# Mutating a nanobody against a SnoaL-like protein

The target was a SnoaL-like domain-containing protein from Actinomycetes.

Target sequence: MIDERSRKKLILEHSRRMNAADIDGLLELYADEVSFEDPVGSGRRTGRDALRAHFEELAAAGITEIPGEPVAGQDGVHVLVPVTATMDYLPKGPGFAERGWLTAPDAPENSRITCDYVLMMRAGAGGLIQELQMFWGGRTLPSPADPPRPPHRTGGVHGR

Starting nanobody, numbered sequentially along the chain: EVQLQASGGGFVQPGGSLRLSCAASGATFSTYRMGWFRQAPGKEREFVSAIFGRSGDAHYYADSVKGRFTISRDNSKNTVYLQMNSLRAEDTATYYCAWGGPKERGNSYPYWGQGTQVTVSS

Here is the predicted structure of the unmutated complex.
Amino acid sequence: MIDERSRKKLILEHSRRMNAADIDGLLELYADEVSFEDPVGSGRRTGRDALRAHFEELAAAGITEIPGEPVAGQDGVHVLVPVTATMDYLPKGPGFAERGWLTAPDAPENSRITCDYVLMMRAGAGGLIQELQMFWGGRTLPSPADPPRPPHRTGGVHGR
Amino acid sequence: EVQLQASGGGFVQPGGSLRLSCAASGATFSTYRMGWFRQAPGKEREFVSAIFGRSGDAHYYADSVKGRFTISRDNSKNTVYLQMNSLRAEDTATYYCAWGGPKERGNSYPYWGQGTQVTVSS
Repeated sequence: MIDERSRKKLILEHSRRMNAADIDGLLELYADEVSFEDPVGSGRRTGRDALRAHFEELAAAGITEIPGEPVAGQDGVHVLVPVTATMDYLPKGPGFAERGWLTAPDAPENSRITCDYVLMMRAGAGGLIQELQMFWGGRTLPSPADPPRPPHRTGGVHGR
Repeated sequence: EVQLQASGGGFVQPGGSLRLSCAASGATFSTYRMGWFRQAPGKEREFVSAIFGRSGDAHYYADSVKGRFTISRDNSKNTVYLQMNSLRAEDTATYYCAWGGPKERGNSYPYWGQGTQVTVSS
């Protein structure tokens, strides 16, 4: 059993390591046989290999999570936190659009989304996350459009 | 600093195939994203395809190439491939590969290869 403060630290540390794109460090928070569904409705998966691939895709989308105040359950194992996150539409967005959870943008490769969701984690006796669920309502809040960045050339002149 | 070398372009008849390669060197060729873009003379550069993460399971294609082009990666060679099948005259362009690392925000690709010419003609 992990006390409330430690469980709250654990769920906040997830966001900190995710924001740093520290995937190896992020996975250290998780049990080998973690069960996860992110978002709920997308299908449950198990194991650190699948979780690594999932986190790498979020990092590739440039995800930034802004967690609110965590709430720890009185059962000694659960903790939840509301999160606002931004990320690129790719690579996750097409799957959301196919499910009807958002409308596909006109320029998927140049689009971002904002998601408001609740993370839920269940911690095991060893202090590792055994279960991760992300509850997202399927509504994308409008984000300010970033101006399209022209693709950089590597100077045109750099073989370097 | 990441350096990208695109290759594999050439002349091909309509209906033919080519495979483009983009080899990365320099700083760690990381898991994040690799994209292919193309630009025909007098036209804006357009997105072709991208691959995300080290597994390569996450990828995306522009509608104009979906079903004909396949993006893939070989992590042991730090190389991304674009297999182009059923080529058409409108696929004629200079093809560029691009890379966006873990610290890049948005749909940014700060590193680009030189480009390789693909010409589809009878």

All structures and binding effects here were inferred by computation, not observed in experiments.

## 1. F52I/Y109L

Nanobody F52, in CDR2, lay against target A60, L90 and P91, while Y109, in CDR3, had no stable partner. The mutant ranked far worse than the starting sequence and was dropped. No reliable complex emerged. Isoleucine may cover that nonpolar patch less well than a flat ring, though Y109L could also have been responsible.

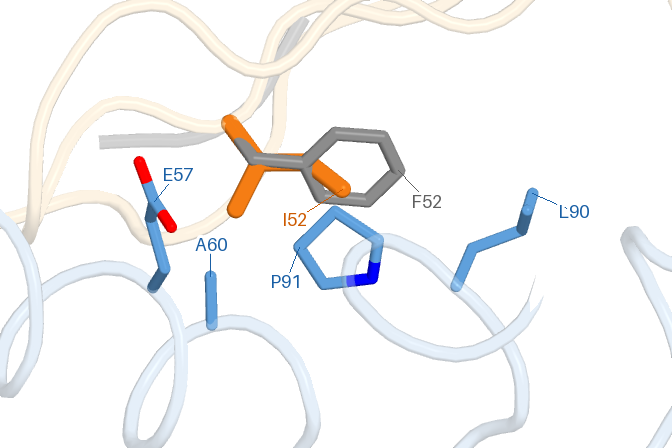
F52I overlaid on the parent pose near target E57, A60, L90 and P91, with the old side chain gray, the new one orange and target residues blue. Each close-up shows one of several predicted models, with close polar atoms joined by dashes; the description keeps to bonds found in a majority of the models.

## 2. G101E/S108N

Neither CDR3 residue had a lasting contact with the target. Mutating the pair was computed to be favorable, and this became the parent sequence. N108 grazed target P147, and E101 remained free. The pose shifted: nanobody N107 traded its hydrogen bond to target E109's backbone for one to N110, and framework Q114 met target T154. The benefit may have been indirect.

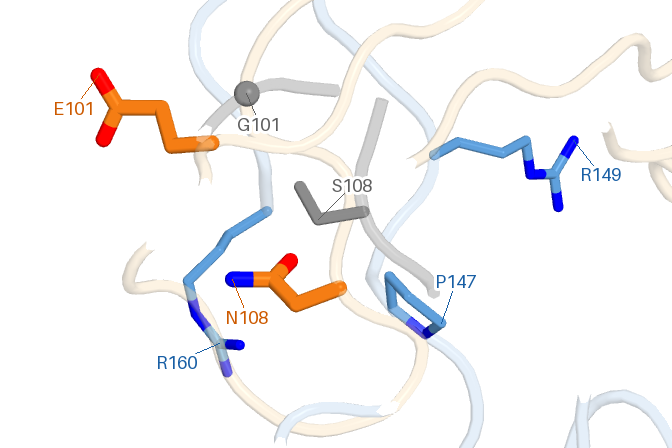
G101E/S108N with target P147, R149 and R160.

## 3. F52S/P110F

F52 covered the target's A60/L90/P91 patch, and CDR3 P110 shared a backbone hydrogen bond with target G159. These mutations were predicted to be very harmful, so the parent sequence stayed. The complex could not be modelled with confidence. Serine probably left the patch bare, and losing proline may have loosened CDR3.

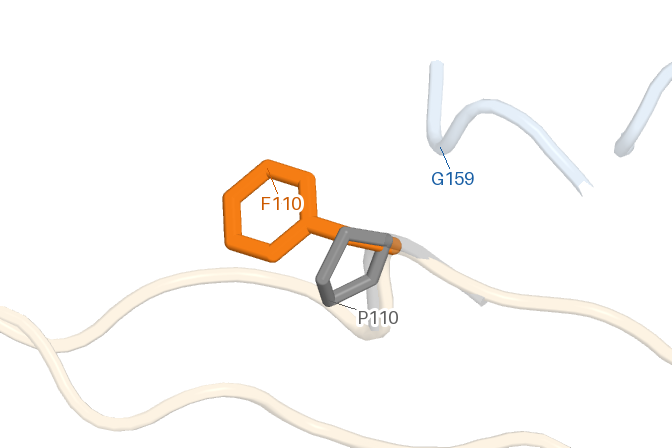
P110F overlaid on the parent pose beside target G159.

## 4. Y109F/Y111L

In CDR3, Y109 had no regular partner and Y111 only brushed target V157. The mutant was predicted to bind much more weakly and was discarded. In a shifted pose, F109 skimmed target E109, L111 had no steady contact, and the N107 and Q114 interactions gained in mutant 2 disappeared. Perhaps one or both tyrosines supported the loop's shape.

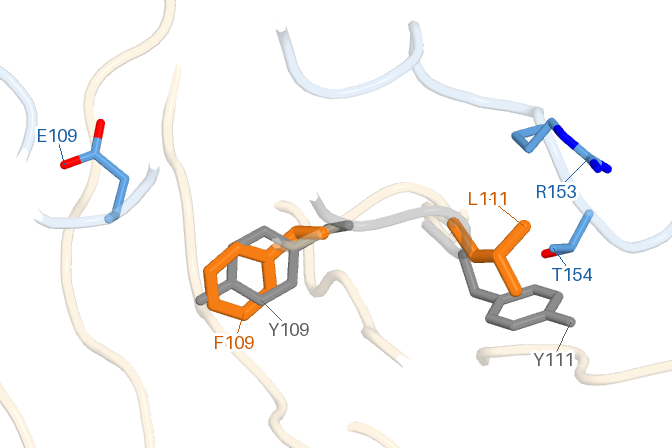
Y109F/Y111L near target E109, R153 and T154, with the parent overlaid on the new pose.

## 5. R33W/G106Y

CDR1 R33 rested on target A60 and hydrogen-bonded to its backbone, while CDR3 G106 lightly touched target D88 and R112. The change was computed to be strongly unfavorable and was not kept. No credible pose remained. Tryptophan lacks arginine's charge and flexible reach, and tyrosine may not have fitted where glycine sat.

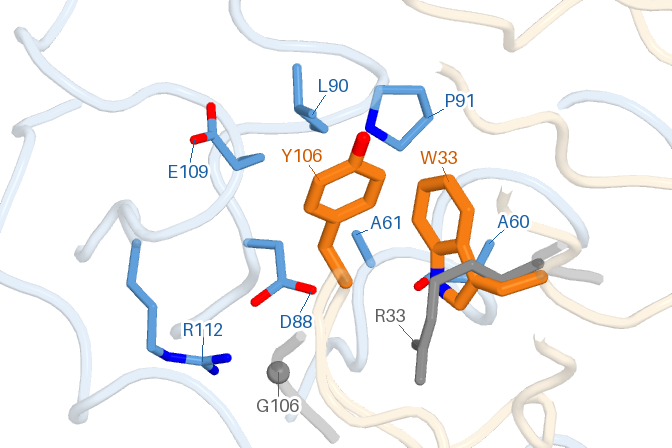
R33W/G106Y overlaid on the parent pose, with target A60, D88 and R112 among the neighbors.

## 6. Y32M/F52V

CDR1 Y32 nestled against target I23, E56, A59 and A60, and F52 against A60, L90 and P91. This mutant ranked far below the parent sequence, which was retained. Its placement on the target was uncertain, plausibly because both rings flanking A60 had given way to side chains with less flat surface.

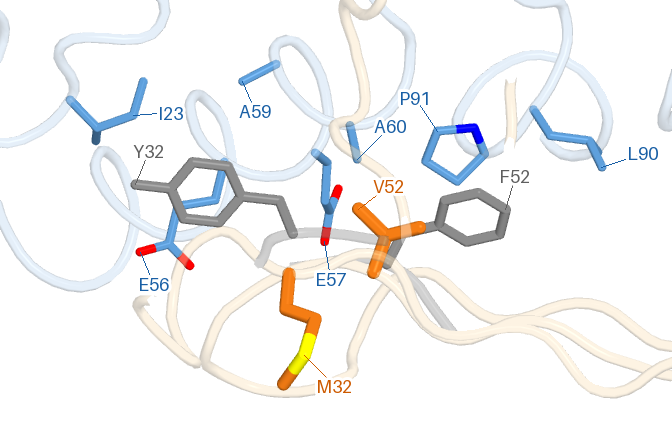
Y32M/F52V overlaid on the parent pose near target I23, A59, A60, L90 and P91.

## 7. F52Y/P102G

F52 sat on its nonpolar patch, and CDR3 P102 just reached target A21 and A59. Predicted to bind more tightly, the mutant became the parent sequence. Y52 preserved the ring's contacts, and G102 grazed target A59 and G62. As the pose shifted, nanobody N107 bonded to target N110 through backbone instead, framework Y60 left target P94, and Q114 left target T154. Glycine may have let CDR3 settle differently, but neither mutation was tested alone.

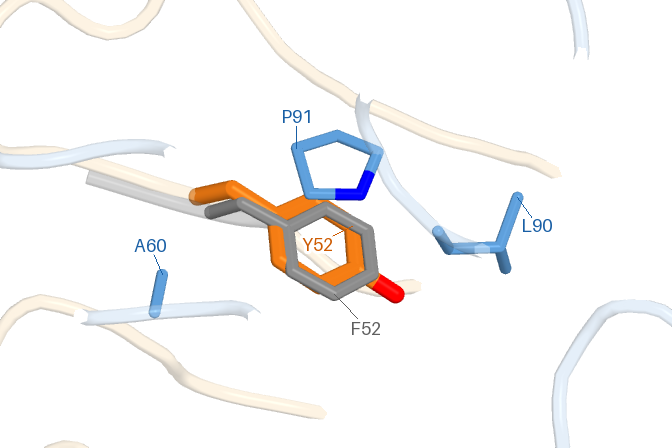
F52Y with target A60, L90 and P91.

## 8. Y52F/P110S

Y52 lay on target A60, L90 and P91, and CDR3 P110 by now had no persistent contact. The pair was predicted to be harmless but no improvement, leaving the parent sequence unchanged. F52 covered the same patch, S110 stayed free, and nanobody Y60 regained target P94. The tyrosine hydroxyl seemed dispensable.

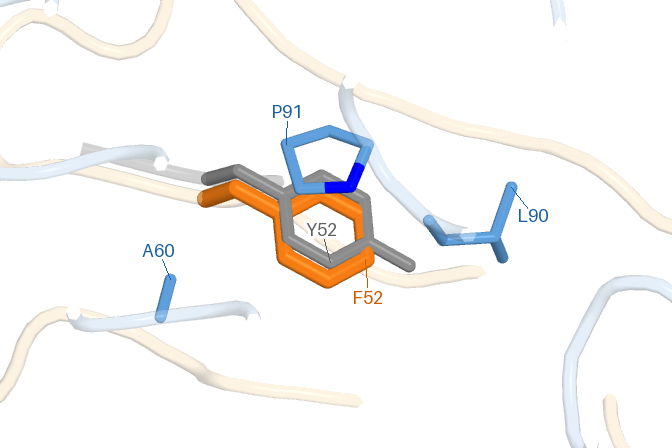
Y52F against target A60, L90 and P91.

## 9. Y52F/E101S

Y52 occupied the same patch, while CDR3 E101 made glancing contact with target A21. This combination ranked worse and was set aside. F52 kept the ring's partners, but S101 had none and the pose moved. Since mutant 8 tolerated Y52F, E101S was the likelier cause, although so faint a contact hardly explained it.

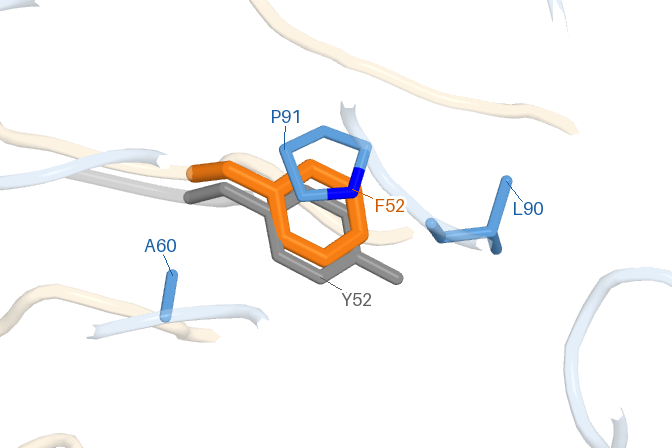
Y52F beside target A60, L90 and P91.

## 10. R33K/G53S

Besides its A60 contacts, R33 now formed a salt bridge with target D88. CDR2 G53 brushed target E56 and A60. The mutant was predicted to bind more weakly and was not adopted. K33 held A60 but lost the bridge, and S53 skimmed target E56 and E57. Nanobody K103 gained target A21 and A59, while A58 lost target P91 and N107 lost its bond to target N110. Lysine may have been unable to span A60 and D88 as arginine's broader head did.

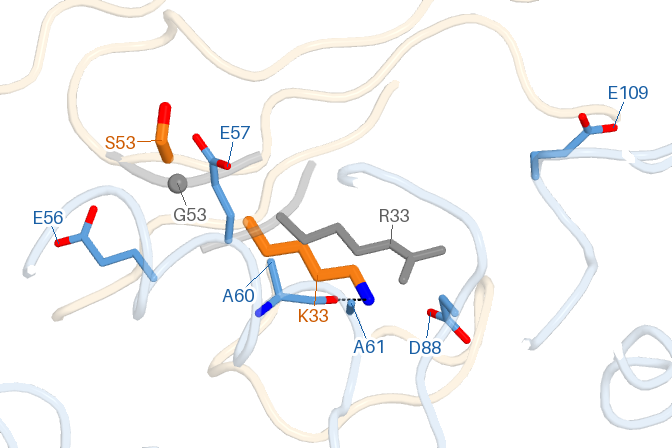
R33K/G53S among target E56, E57, A60 and D88.

## 11. M34R/Y52F

CDR1 M34 had no steady target contact, and Y52 lay on A60, L90 and P91. Together the mutations were computed to be favorable, giving a new parent sequence. F52 held the patch, and R34 found no target partner. In the shifted pose, nanobody S55 hydrogen-bonded to target E56 and Y60 recovered target P94, while R33, R54 and A58 each lost some packing. Y52F had not helped in mutants 8 or 9, so R34 may have acted indirectly, by repositioning the loops.

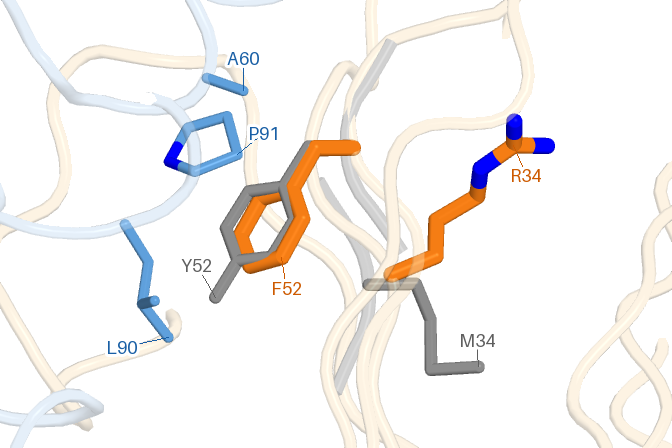
M34R/Y52F with target A60, L90 and P91.

## 12. G53L/Y109F

G53 lay just within reach of target E56 and A60, and nanobody Y109 still lacked a stable partner. The mutations were predicted to be severely harmful and were rejected. No dependable pose was found. Leucine may have crowded the target helix, but Y109F had also appeared in mutant 4, so either could have been at fault.

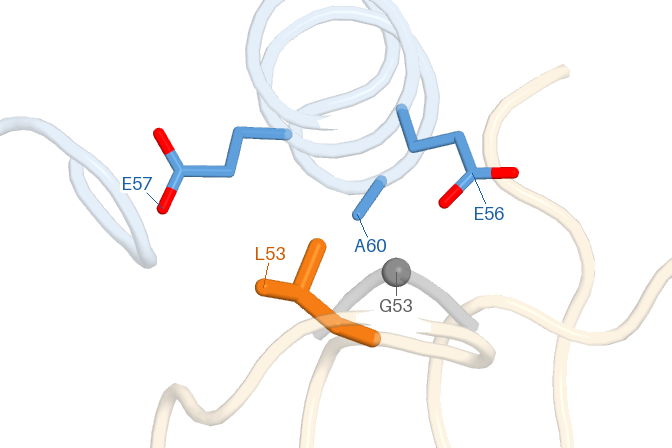
G53L overlaid on the parent pose near target E56, E57 and A60.

## 13. S55D/N108A

CDR2 S55 hydrogen-bonded to target E56 through both side chain and backbone, while CDR3 N108 had no lasting contact. The mutant ranked much worse, and the parent sequence stood. D55 kept only the backbone bond and put a negative charge beside E56, a likely source of repulsion. The pose shifted, with nanobody A108 grazing target D88 and Y109 meeting target P148.

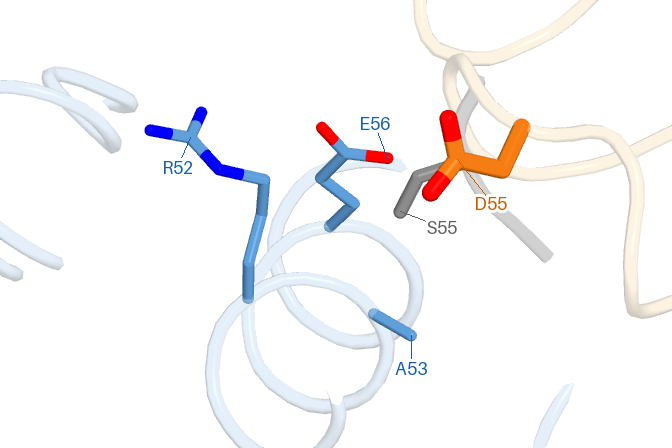
S55D with target R52, A53 and E56.

## 14. R54N/N108Y

CDR2 R54 bonded to target E56 through its backbone, and N108 was unengaged. Predicted binding was about the same, so the mutant was not carried forward. N54 kept the backbone bond, suggesting that arginine's charge was not needed here. Y108 settled against target P150 in a shifted pose, while nanobody R33 exchanged its hydrogen bond to target A60 for packing. Gains and losses may have cancelled.

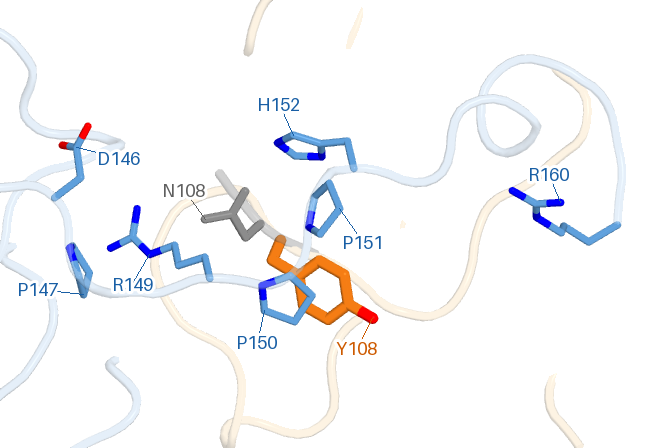
N108Y near target P147, R149, P150 and P151.

## 15. Y32E/S55P

Y32 pressed against target I23, E56, A59 and A60, and S55 hydrogen-bonded to E56. Replacing both was computed to be highly unfavorable, and neither change was kept. The mutant had no convincing pose. Glutamate would bring charge to a largely nonpolar site next to E56, and proline has neither a hydroxyl nor a backbone NH to donate.

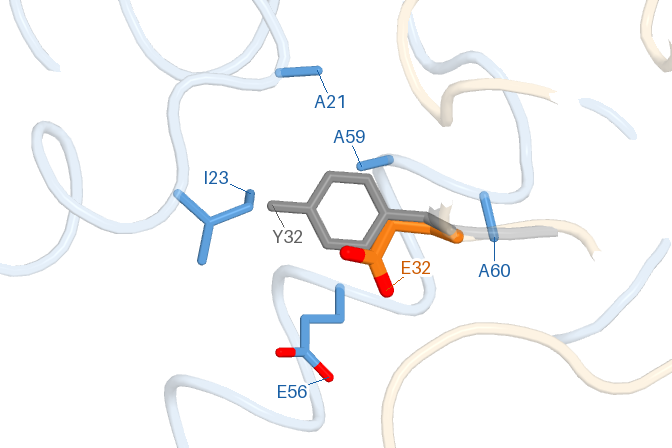
Y32E overlaid on the parent pose near target I23, E56, A59 and A60.

## 16. F52H/S55T

F52 covered target A60, L90 and P91, with S55 bonded to target E56 nearby. The mutant was predicted to bind far more weakly and was dropped. Its binding mode was unresolved. Histidine's smaller, polar ring probably suited the patch poorly, though threonine's branch could also have disturbed CDR2.

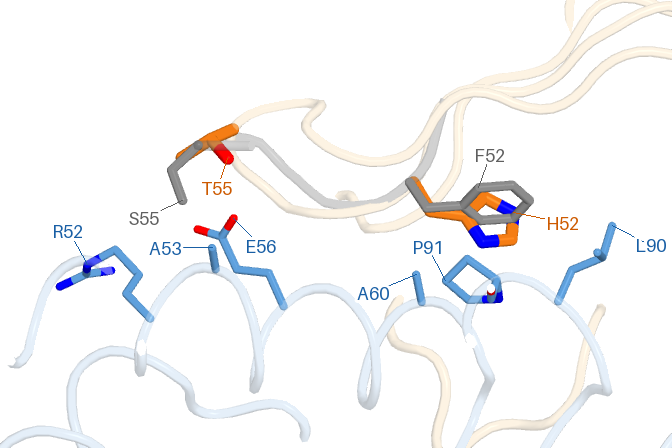
F52H/S55T overlaid on the parent pose near target E56, A60, L90 and P91.

## What the predictions favor

The best design was mutant 11, carrying M34R/G101E/P102G/S108N relative to the start. It ranked far better than the starting nanobody, with a confidently modelled interface.

Final sequence: EVQLQASGGGFVQPGGSLRLSCAASGATFSTYRRGWFRQAPGKEREFVSAIFGRSGDAHYYADSVKGRFTISRDNSKNTVYLQMNSLRAEDTATYYCAWGEGKERGNNYPYWGQGTQVTVSS

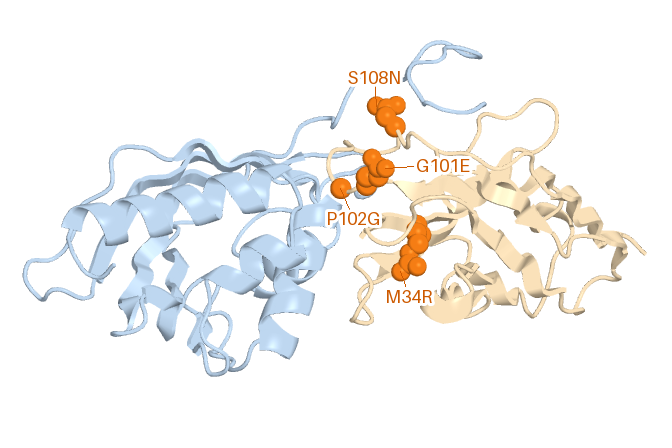
The final complex, with the target pale blue, the nanobody pale orange and the mutated side chains as orange spheres.

The retained mutations made little direct contact and probably adjusted the loops. Because mutations came in pairs, the preferences at single positions remain inferences.

For this target, the predictions favor aromatic rings on both sides of A60: tyrosine at nanobody position 32, and phenylalanine or tyrosine at 52 to cover L90 and P91. They favor arginine at 33, linking target A60 and D88, glycine at 53, and serine at 55 to bond with target E56. Framework F47 and Y60 extended the interface over target E109, L90, P94 and P108, while the backbone of CDR3 G106 and N107 bonded to target D88 and N110.

The changes to avoid are smaller or more polar replacements for the rings at 32 and 52, other than tyrosine at 52, negative charge near target E56, and bulk at nanobody 53 or 106. Nanobody Y109 is also best left alone: despite its lack of steady contact, every mutant that replaced it ranked far worse.